Designing a minibinder against MsrA

Bacterial peptide methionine sulfoxide reductase MsrA poses a problem of mixed chemistry: a binder must fit a site where aromatic rings and cysteines lie among charged side chains and exposed backbone. The starting design is a helical minibinder of 73 residues. All structures and binding effects here are computed, and none has been tested by experiment.

Target sequence: MAKATFAAGCFWGVEAAFRQIDGVTATTVGYSGGNTTNPTYKEVCTDTTGHAEIVQVEYNPDRVSYETLLDFFWSNHDPTQLNRQGPDVGTQYRSAIYYHDDEQKAAAAASKERLESSGRYGRPVVTEITEAQEFYPAEDYHQQYLEKRGLASCTIALKN

Starting binder: QEFTEESARRFINRLRYVGEVARRDGVSLNIALNWFLSAVALFLVELEKEEDIKRAERLAKEAYAEFLEIVNQ

This is the structural model for those sequences.
């Protein structure tokens, strides 16, 4: 099993989307990349901790590649929005890839370069690519929030 | 947080606004729907009573068809 870490805005929708991918075996939502320890959701929402909302994805690399997870990441948020994602404004909603090893670092960098070269957005891709730092899981209540509420099927209906 | 007629109205208006932003920005349907679900989750997480959460979920499901209409125009 391997681990990948992404920030793409509000983590509930991002988690629900990643969980639909064949080969993803577990997800955990939480916080990382900031300057405080053991933050609460409430503290992160003050936009003073520096933490991004993230989804940590466990996957079977024999069933899904890191590159496939990267393609999914790019297609499921707007990576040209600095410190926001659509209507959600704040550093907690920033686009980021937190790599766990040199292979992920290289793959993420190459993937970002390909996206920029494609000209798809007409604006720079602002996604942070940095080494994974301490991960602080959100409270259990937040884990698989949309799935537990029966709302994850809206995300499935969107996959075309 | 309480589920009131005012908060429900703001919630529905927020979901419509998400659709308008997605249409104006020309984002893919996948992105637009992720933004929709994020707005729903952000509203639900602040609700304390399960009955209020269930009411908000029903409102979100009702708003979904209008959201798709906005995004696809």
């Amino acid at each position: 099993m391997a681990k990948a870490t992404f920030a793409a805005g509000c983590f509930w929708g991002v988690e629900a989307a990643f969980r639909q991918i064949d080969g993803v075996t577990a997800t955990t939502v939480g916080y990382s990349g900031g300057n405080t320890t053991n933050p609460t959701y409430k503290e992160v929402c003050t936009d003073t901790t520096g933490h991004a909302e993230i989804v940590q994805v466990e996957y079977n690399p024999d069933r899904v590649s890191y590159e496939t997870l990267l393609d999914f990441f790019w297609s499921n948020h707007d990576p040209t929005q600095l410190n926001r994602q659509g209507p959600d404004v704040g550093t907690q909603y920033r686009s980021a890839i937190y790599y766990h090893d040199d292979e992920q670092k290289a793959a993420a960098a190459a993937s970002k370069e390909r996206l920029e070269s494609s000209g798809r957005y007409g604006r720079p891709v602002v996604t942070e690519i940095t080494e994974a730092q301490e991960f602080y899981p959100a409270e259990d209540y937040h884990q698989q929030y949309l799935e537990k509420r029966g709302l994850a099927s809206c995300t499935i209906a969107l996959k075309n | 947080q309480e589920f009131t007629e005012e908060s429900a109205r703001r919630f529905i208006n927020r979901l419509r606004y998400v659709g308008e932003v997605a249409r104006r920005d020309g984002v893919s349907l996948n992105i637009a729907l992720n933004w929709f679900l994020s707005a729903v989750a952000l509203f639900l997480v602040e609700l304390e009573k399960e009955e209020d959460i269930k009411r908000a979920e029903r409102l979100a499901k009702e708003a979904y068809a209008e959201f798709l209409e906005i995004v696809n125009q």

Each variant makes its swaps in the current lead, initially the starting binder, and they carry forward only where stated.

1. Is L33->M, in binder helix 2, expected to keep, gain or lose binding? Result: Binding is predicted to hold, and the current lead stays. L33 has no steady target contact, and methionine only grazes target T155 and L158, probably too lightly to matter.

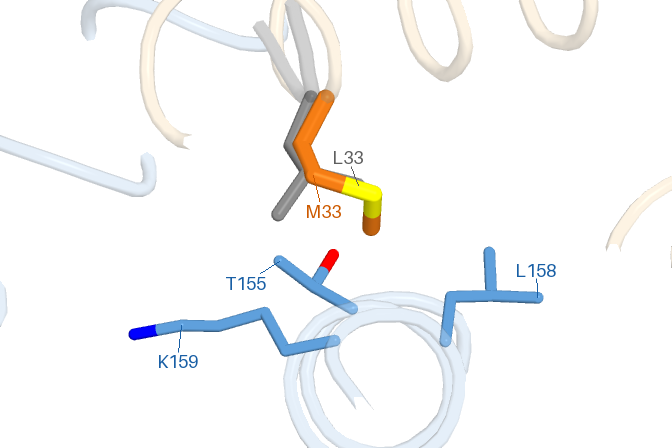
L33->M with target T155, L158 and K159, showing the old side chain in gray, the new in orange and target residues in blue. The close-ups each come from a single predicted structure, whose polar contacts are dashed; the text goes by what most predictions agree on, which may be fewer bonds.

2. Does R14->M, in helix 1, favour or disfavour binding? Result: It disfavours predicted binding. Arginine lies against target P87, hydrogen-bonds to its backbone and forms a salt bridge with target D88. Uncharged methionine can supply neither polar interaction and finds no lasting contact.

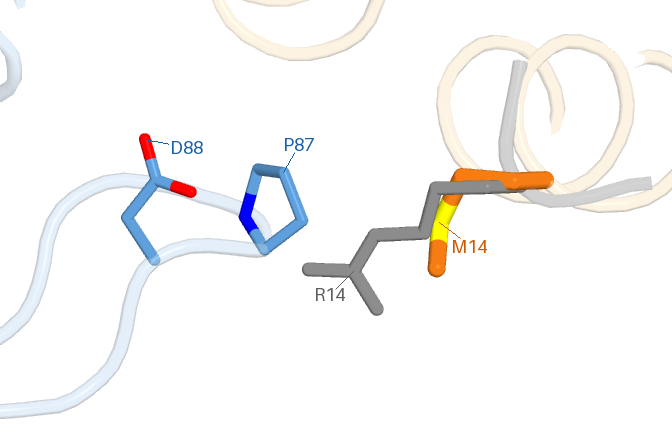
R14->M with target P87 and D88.

3. Do R14->Y in helix 1 and A41->W in helix 2 make a stronger binder, a weaker one or no change? Result: A weaker binder is predicted. Tyrosine gives up arginine's salt bridge and hydrogen bond. A41 touches target W12 and Y145, whereas tryptophan meets target C10, W12, Y41 and H142. Losing arginine may suffice to explain the decline, so tryptophan's own effect is unclear.

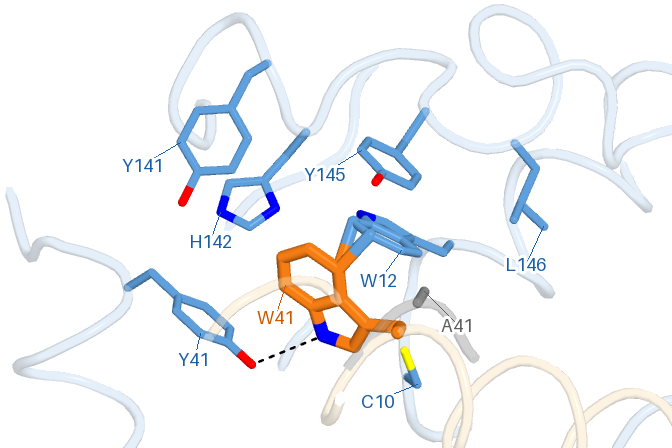
A41->W with target C10, W12, Y41, H142 and Y145.

4. Is there any binding benefit from S38->F in helix 2? Result: None, it is a predicted liability. Serine sits against target C10, and phenylalanine also reaches target W12, D88 and Y93. However, binder V18 leaves target P87, and binder E50 and E57 lose their salt bridges to target R149. The bulky ring may shift the whole binder.

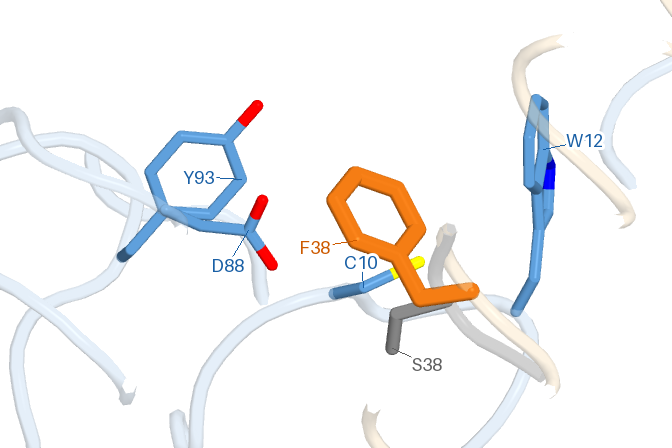
S38->F with target C10, W12, D88 and Y93.

5. Would I31->Y, in helix 2, bind any differently from the current lead? Result: Yes, it is predicted to bind far more weakly. Isoleucine nestles against target N76 and H77. With tyrosine, the binding geometry is too uncertain to read contacts from. The ring may simply be too large for this spot.

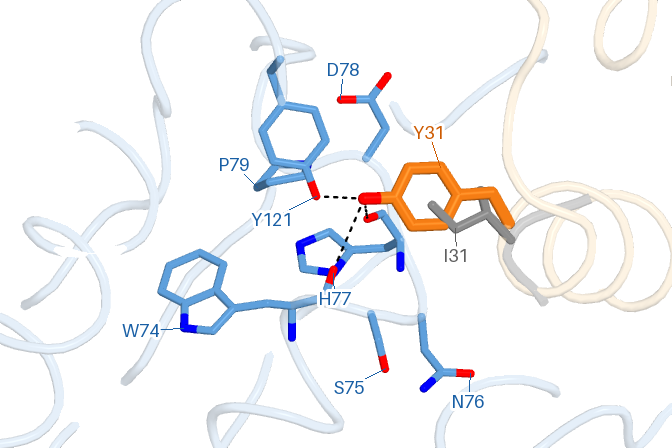
I31->Y with target S75, N76, H77 and D78.

6. Does L37->F, in helix 2, compromise binding? Result: Yes, modelled binding suffers. Leucine touches target L146, C154 and T155, while phenylalanine retains only C154. Binder E50 also loses its salt bridge to target R149. A flat, rigid ring seems to fit this patch less well than a branched chain.

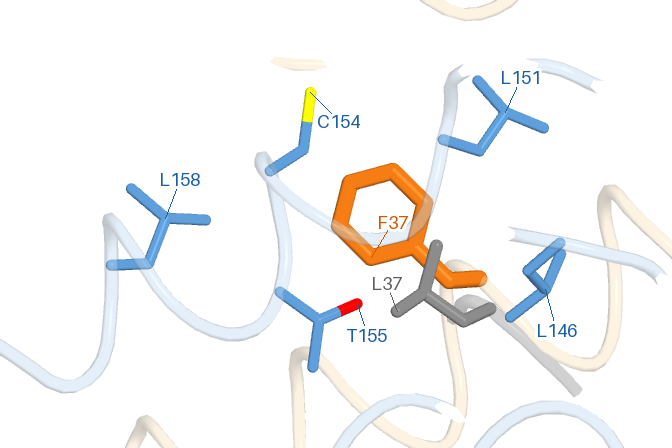
L37->F with target L146, C154 and T155.

7. Should V18->M in helix 1, together with A41->G in helix 2, keep, gain or lose binding? Result: The variant is expected to keep it, so the current lead stays. Methionine preserves valine's contact with target P87, while glycine retains little of alanine's packing against target W12 and Y145. Binder V45 gains a backbone hydrogen bond to target Y145, but other contacts disappear. These changes do not readily explain the even outcome.

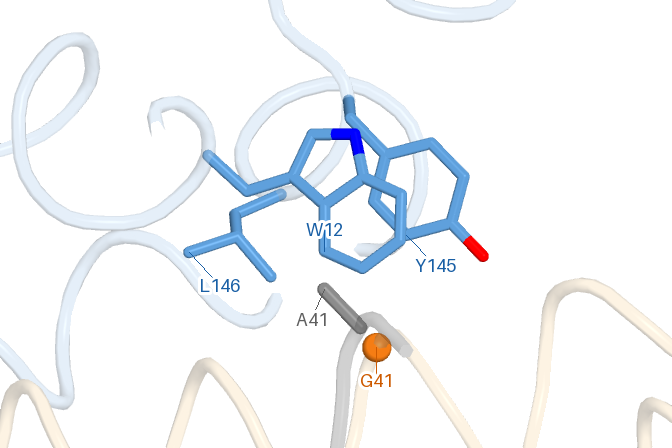
A41->G with target W12, Y145 and L146.

8. Does L42->K, in helix 2, favour or disfavour binding? Result: It greatly favours predicted binding and enters the current lead. Leucine touches only target W12. Lysine keeps that contact, adds target C10 and Y93, hydrogen-bonds to Y93 and forms a salt bridge with target D88. It probably suits this mixed pocket because its carbon chain lines the rings while its charged tip reaches polar partners.

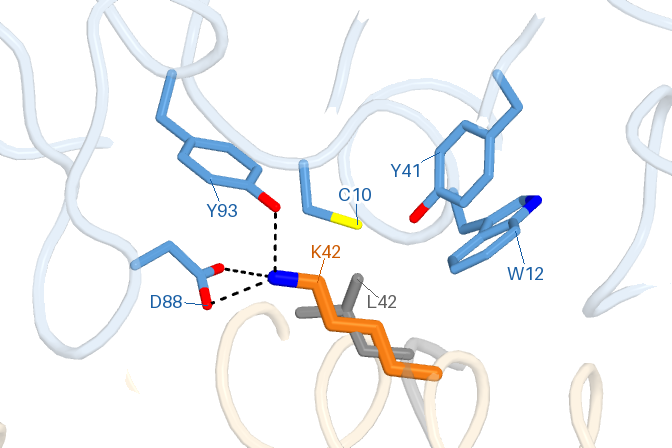
L42->K with target C10, W12, D88 and Y93.

9. Where do I53->Q and E57->Y, made together in helix 3, belong: stronger, weaker or unchanged? Result: Weaker, by prediction. Glutamine loses isoleucine's faint contact with target R149. Tyrosine rests on target L151 but gives up glutamate's salt bridge to R149, and the bridge from binder E50 goes too. Lost charge pairing is a plausible cause, though neither swap is tested alone.

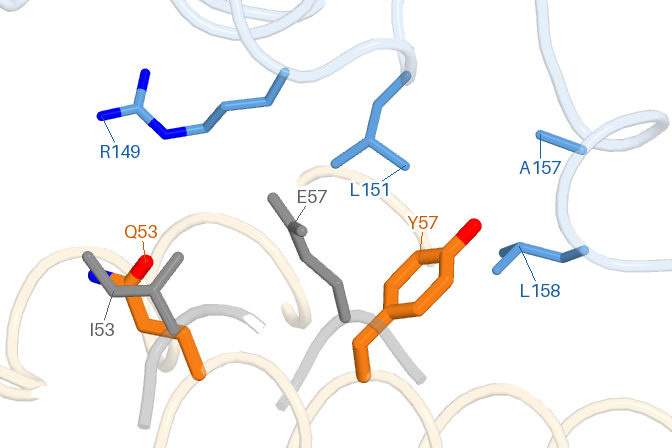
I53->Q and E57->Y with target R149, L151, A157 and L158.

10. Does V45->H, in helix 2, bring any benefit? Result: No, it carries a predicted cost. In the current lead, valine fits against target W12, Y141 and Y145. Histidine keeps the first two but exchanges packing on Y145 for a backbone hydrogen bond. This aromatic cluster appears to prefer a compact nonpolar partner.

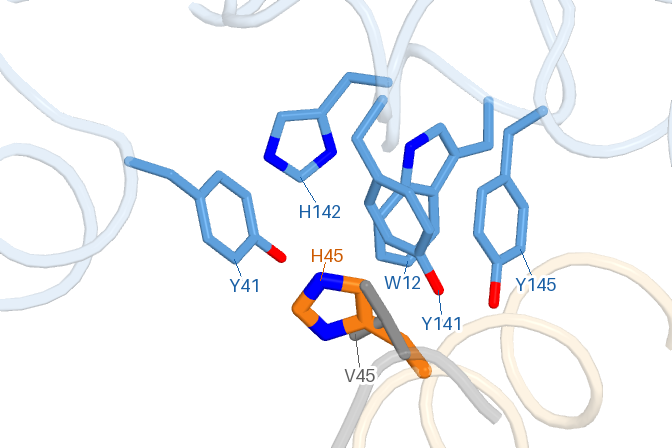
V45->H with target W12, Y141 and Y145.

11. Would L33->N, in helix 2, change how the binder holds the target? Result: Yes, it is expected to bind more strongly, and the swap carries forward. Leucine now skims target C154 and T155, whereas asparagine settles against C154. Nearby, binder S38 gains a hydrogen bond to the backbone of target G13, and binder L37 and A41 add packing. Asparagine makes no hydrogen bond to the target itself, so the gain may come from a better-seated helix.

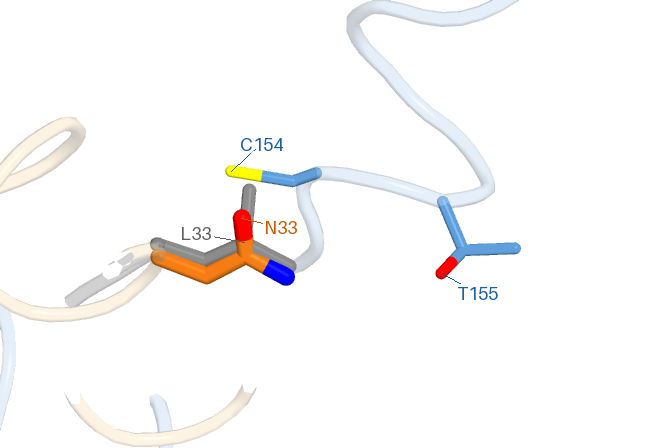
L33->N with target C154 and T155.

12. Do N34->V in helix 2 and I53->L in helix 3 compromise binding? Result: No, they strengthen predicted binding, and both join the current lead. Valine trades asparagine's hydrogen bonds with target N76 for packing against target G13 and V14. Leucine rests on target R149, which isoleucine only brushes. Binder S38 also gains a hydrogen bond to the backbone of target C10. Closer packing may outweigh the lost bonds, but neither swap can take sole credit.

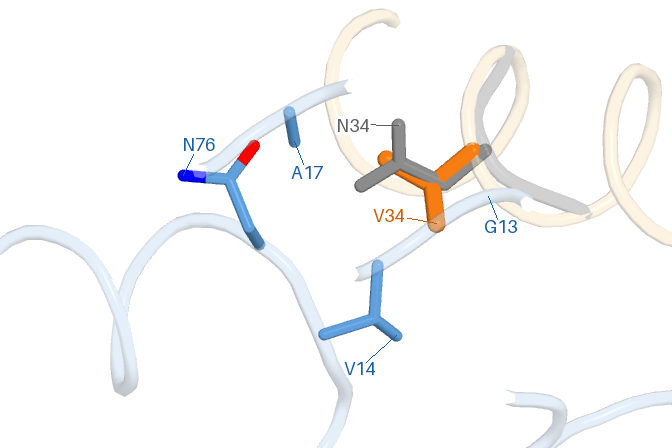
N34->V with target G13, V14, A17 and N76.

13. Is L44->W, in helix 2, likely to keep, gain or lose binding? Result: A large loss is predicted. Tryptophan keeps leucine's contacts with target Y145 and adds target R149 and L151. Meanwhile, binder E57 loses its salt bridge, binder L37 leaves target L146, and binder S38 loses its hydrogen bond to target C10. The large ring may displace better interactions than it creates.

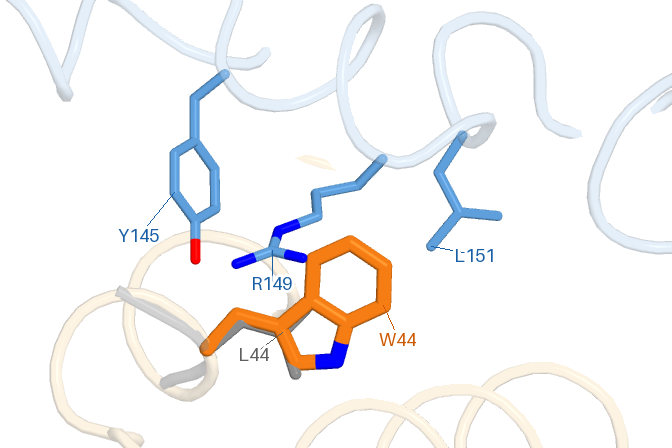
L44->W with target Y145, R149 and L151.

14. Does A41->S, in helix 2, favour or disfavour binding? Result: It disfavours computed binding. Alanine now touches target W12, Y145 and L146. Serine loses L146, and binder L37 parts from target S153. A hydroxyl with no hydrogen-bond partner on the target is probably costly in these nonpolar surroundings.

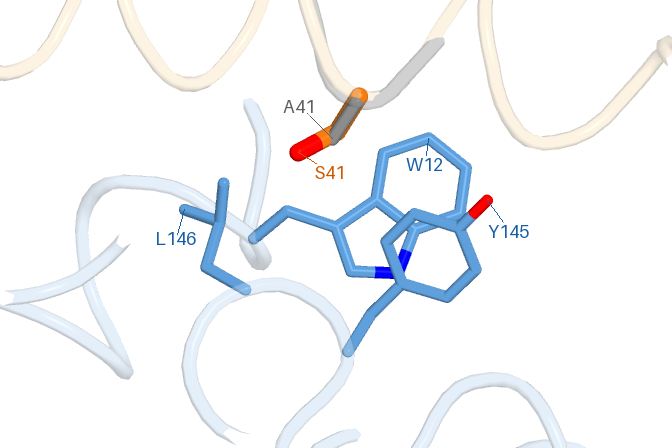
A41->S with target W12, Y145 and L146.

15. Does K42->R, in helix 2, give a stronger binder, a weaker one or no change? Result: Essentially no change is predicted, and lysine stays. Arginine preserves the salt bridge to target D88, the hydrogen bond to target Y93 and the contact with target W12, while losing packing against target C10 and Y93. This suggests that a positive charge on a long side chain is what matters most here.

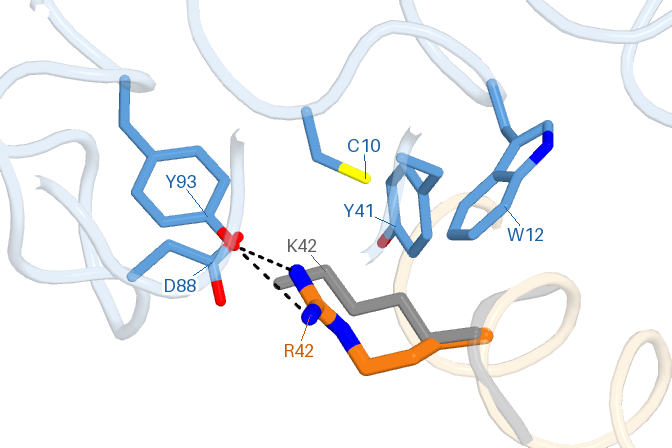
K42->R with target C10, W12, D88 and Y93.

16. Is there any benefit from V21->A in helix 1 with A41->Q in helix 2? Result: None, the pair is predicted to weaken binding. Valine covers target G86 and P87, while alanine scarcely reaches P87. At position 41, glutamine leaves target Y145 and L146 and hydrogen-bonds to target Y41, E53 and the W12 backbone. Binder R14 also loses its salt bridge. The new bonds apparently fail to repay these losses, though the blame cannot be divided between the swaps.

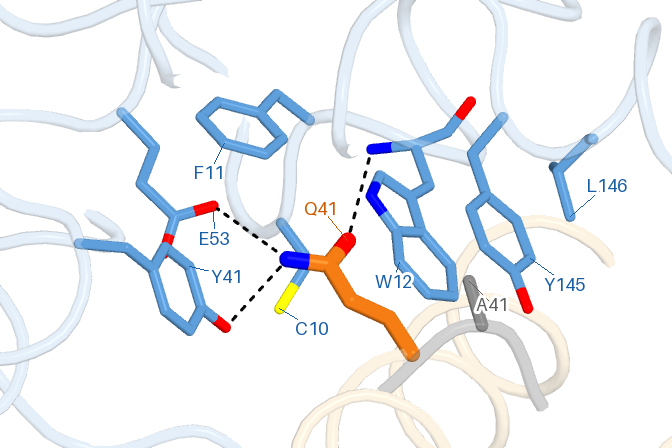
A41->Q with target C10, F11, W12, Y41 and E53.

The best design carries L33->N, N34->V, L42->K and I53->L. It is predicted to bind far better than the start, and its interface is modelled with confidence.

Final binder: QEFTEESARRFINRLRYVGEVARRDGVSLNIANVWFLSAVAKFLVELEKEEDLKRAERLAKEAYAEFLEIVNQ

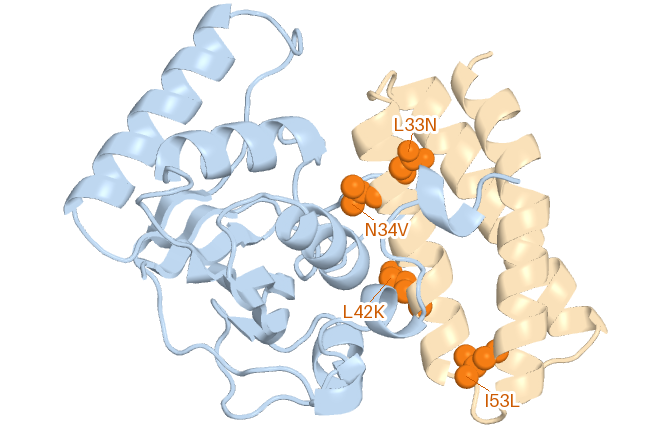
The final complex, with the target in pale blue, the binder in pale orange and side chains that differ from the start as orange spheres.

The predictions favour a binder whose helix 2 carries the interface, with a long, positive side chain at position 42 reaching past target W12 to target D88 and Y93. Around it, they favour small binder residues at 38 and 41, asparagine at 33, and aliphatic residues at 31, 37, 44 and 45. Binder V34 and L53 are supported as a pair. On the flanks, charge pairing appears worth keeping: binder R14 with target D88, and binder E50 and E57 with target R149.

The swaps to avoid are those that remove these charges, put aromatic rings at binder positions 31, 37, 38 or 44, or add polarity at 41 or 45. A larger side chain can touch more of this target and still weaken predicted binding, so judge each swap by what its neighbours lose as well as by what it gains.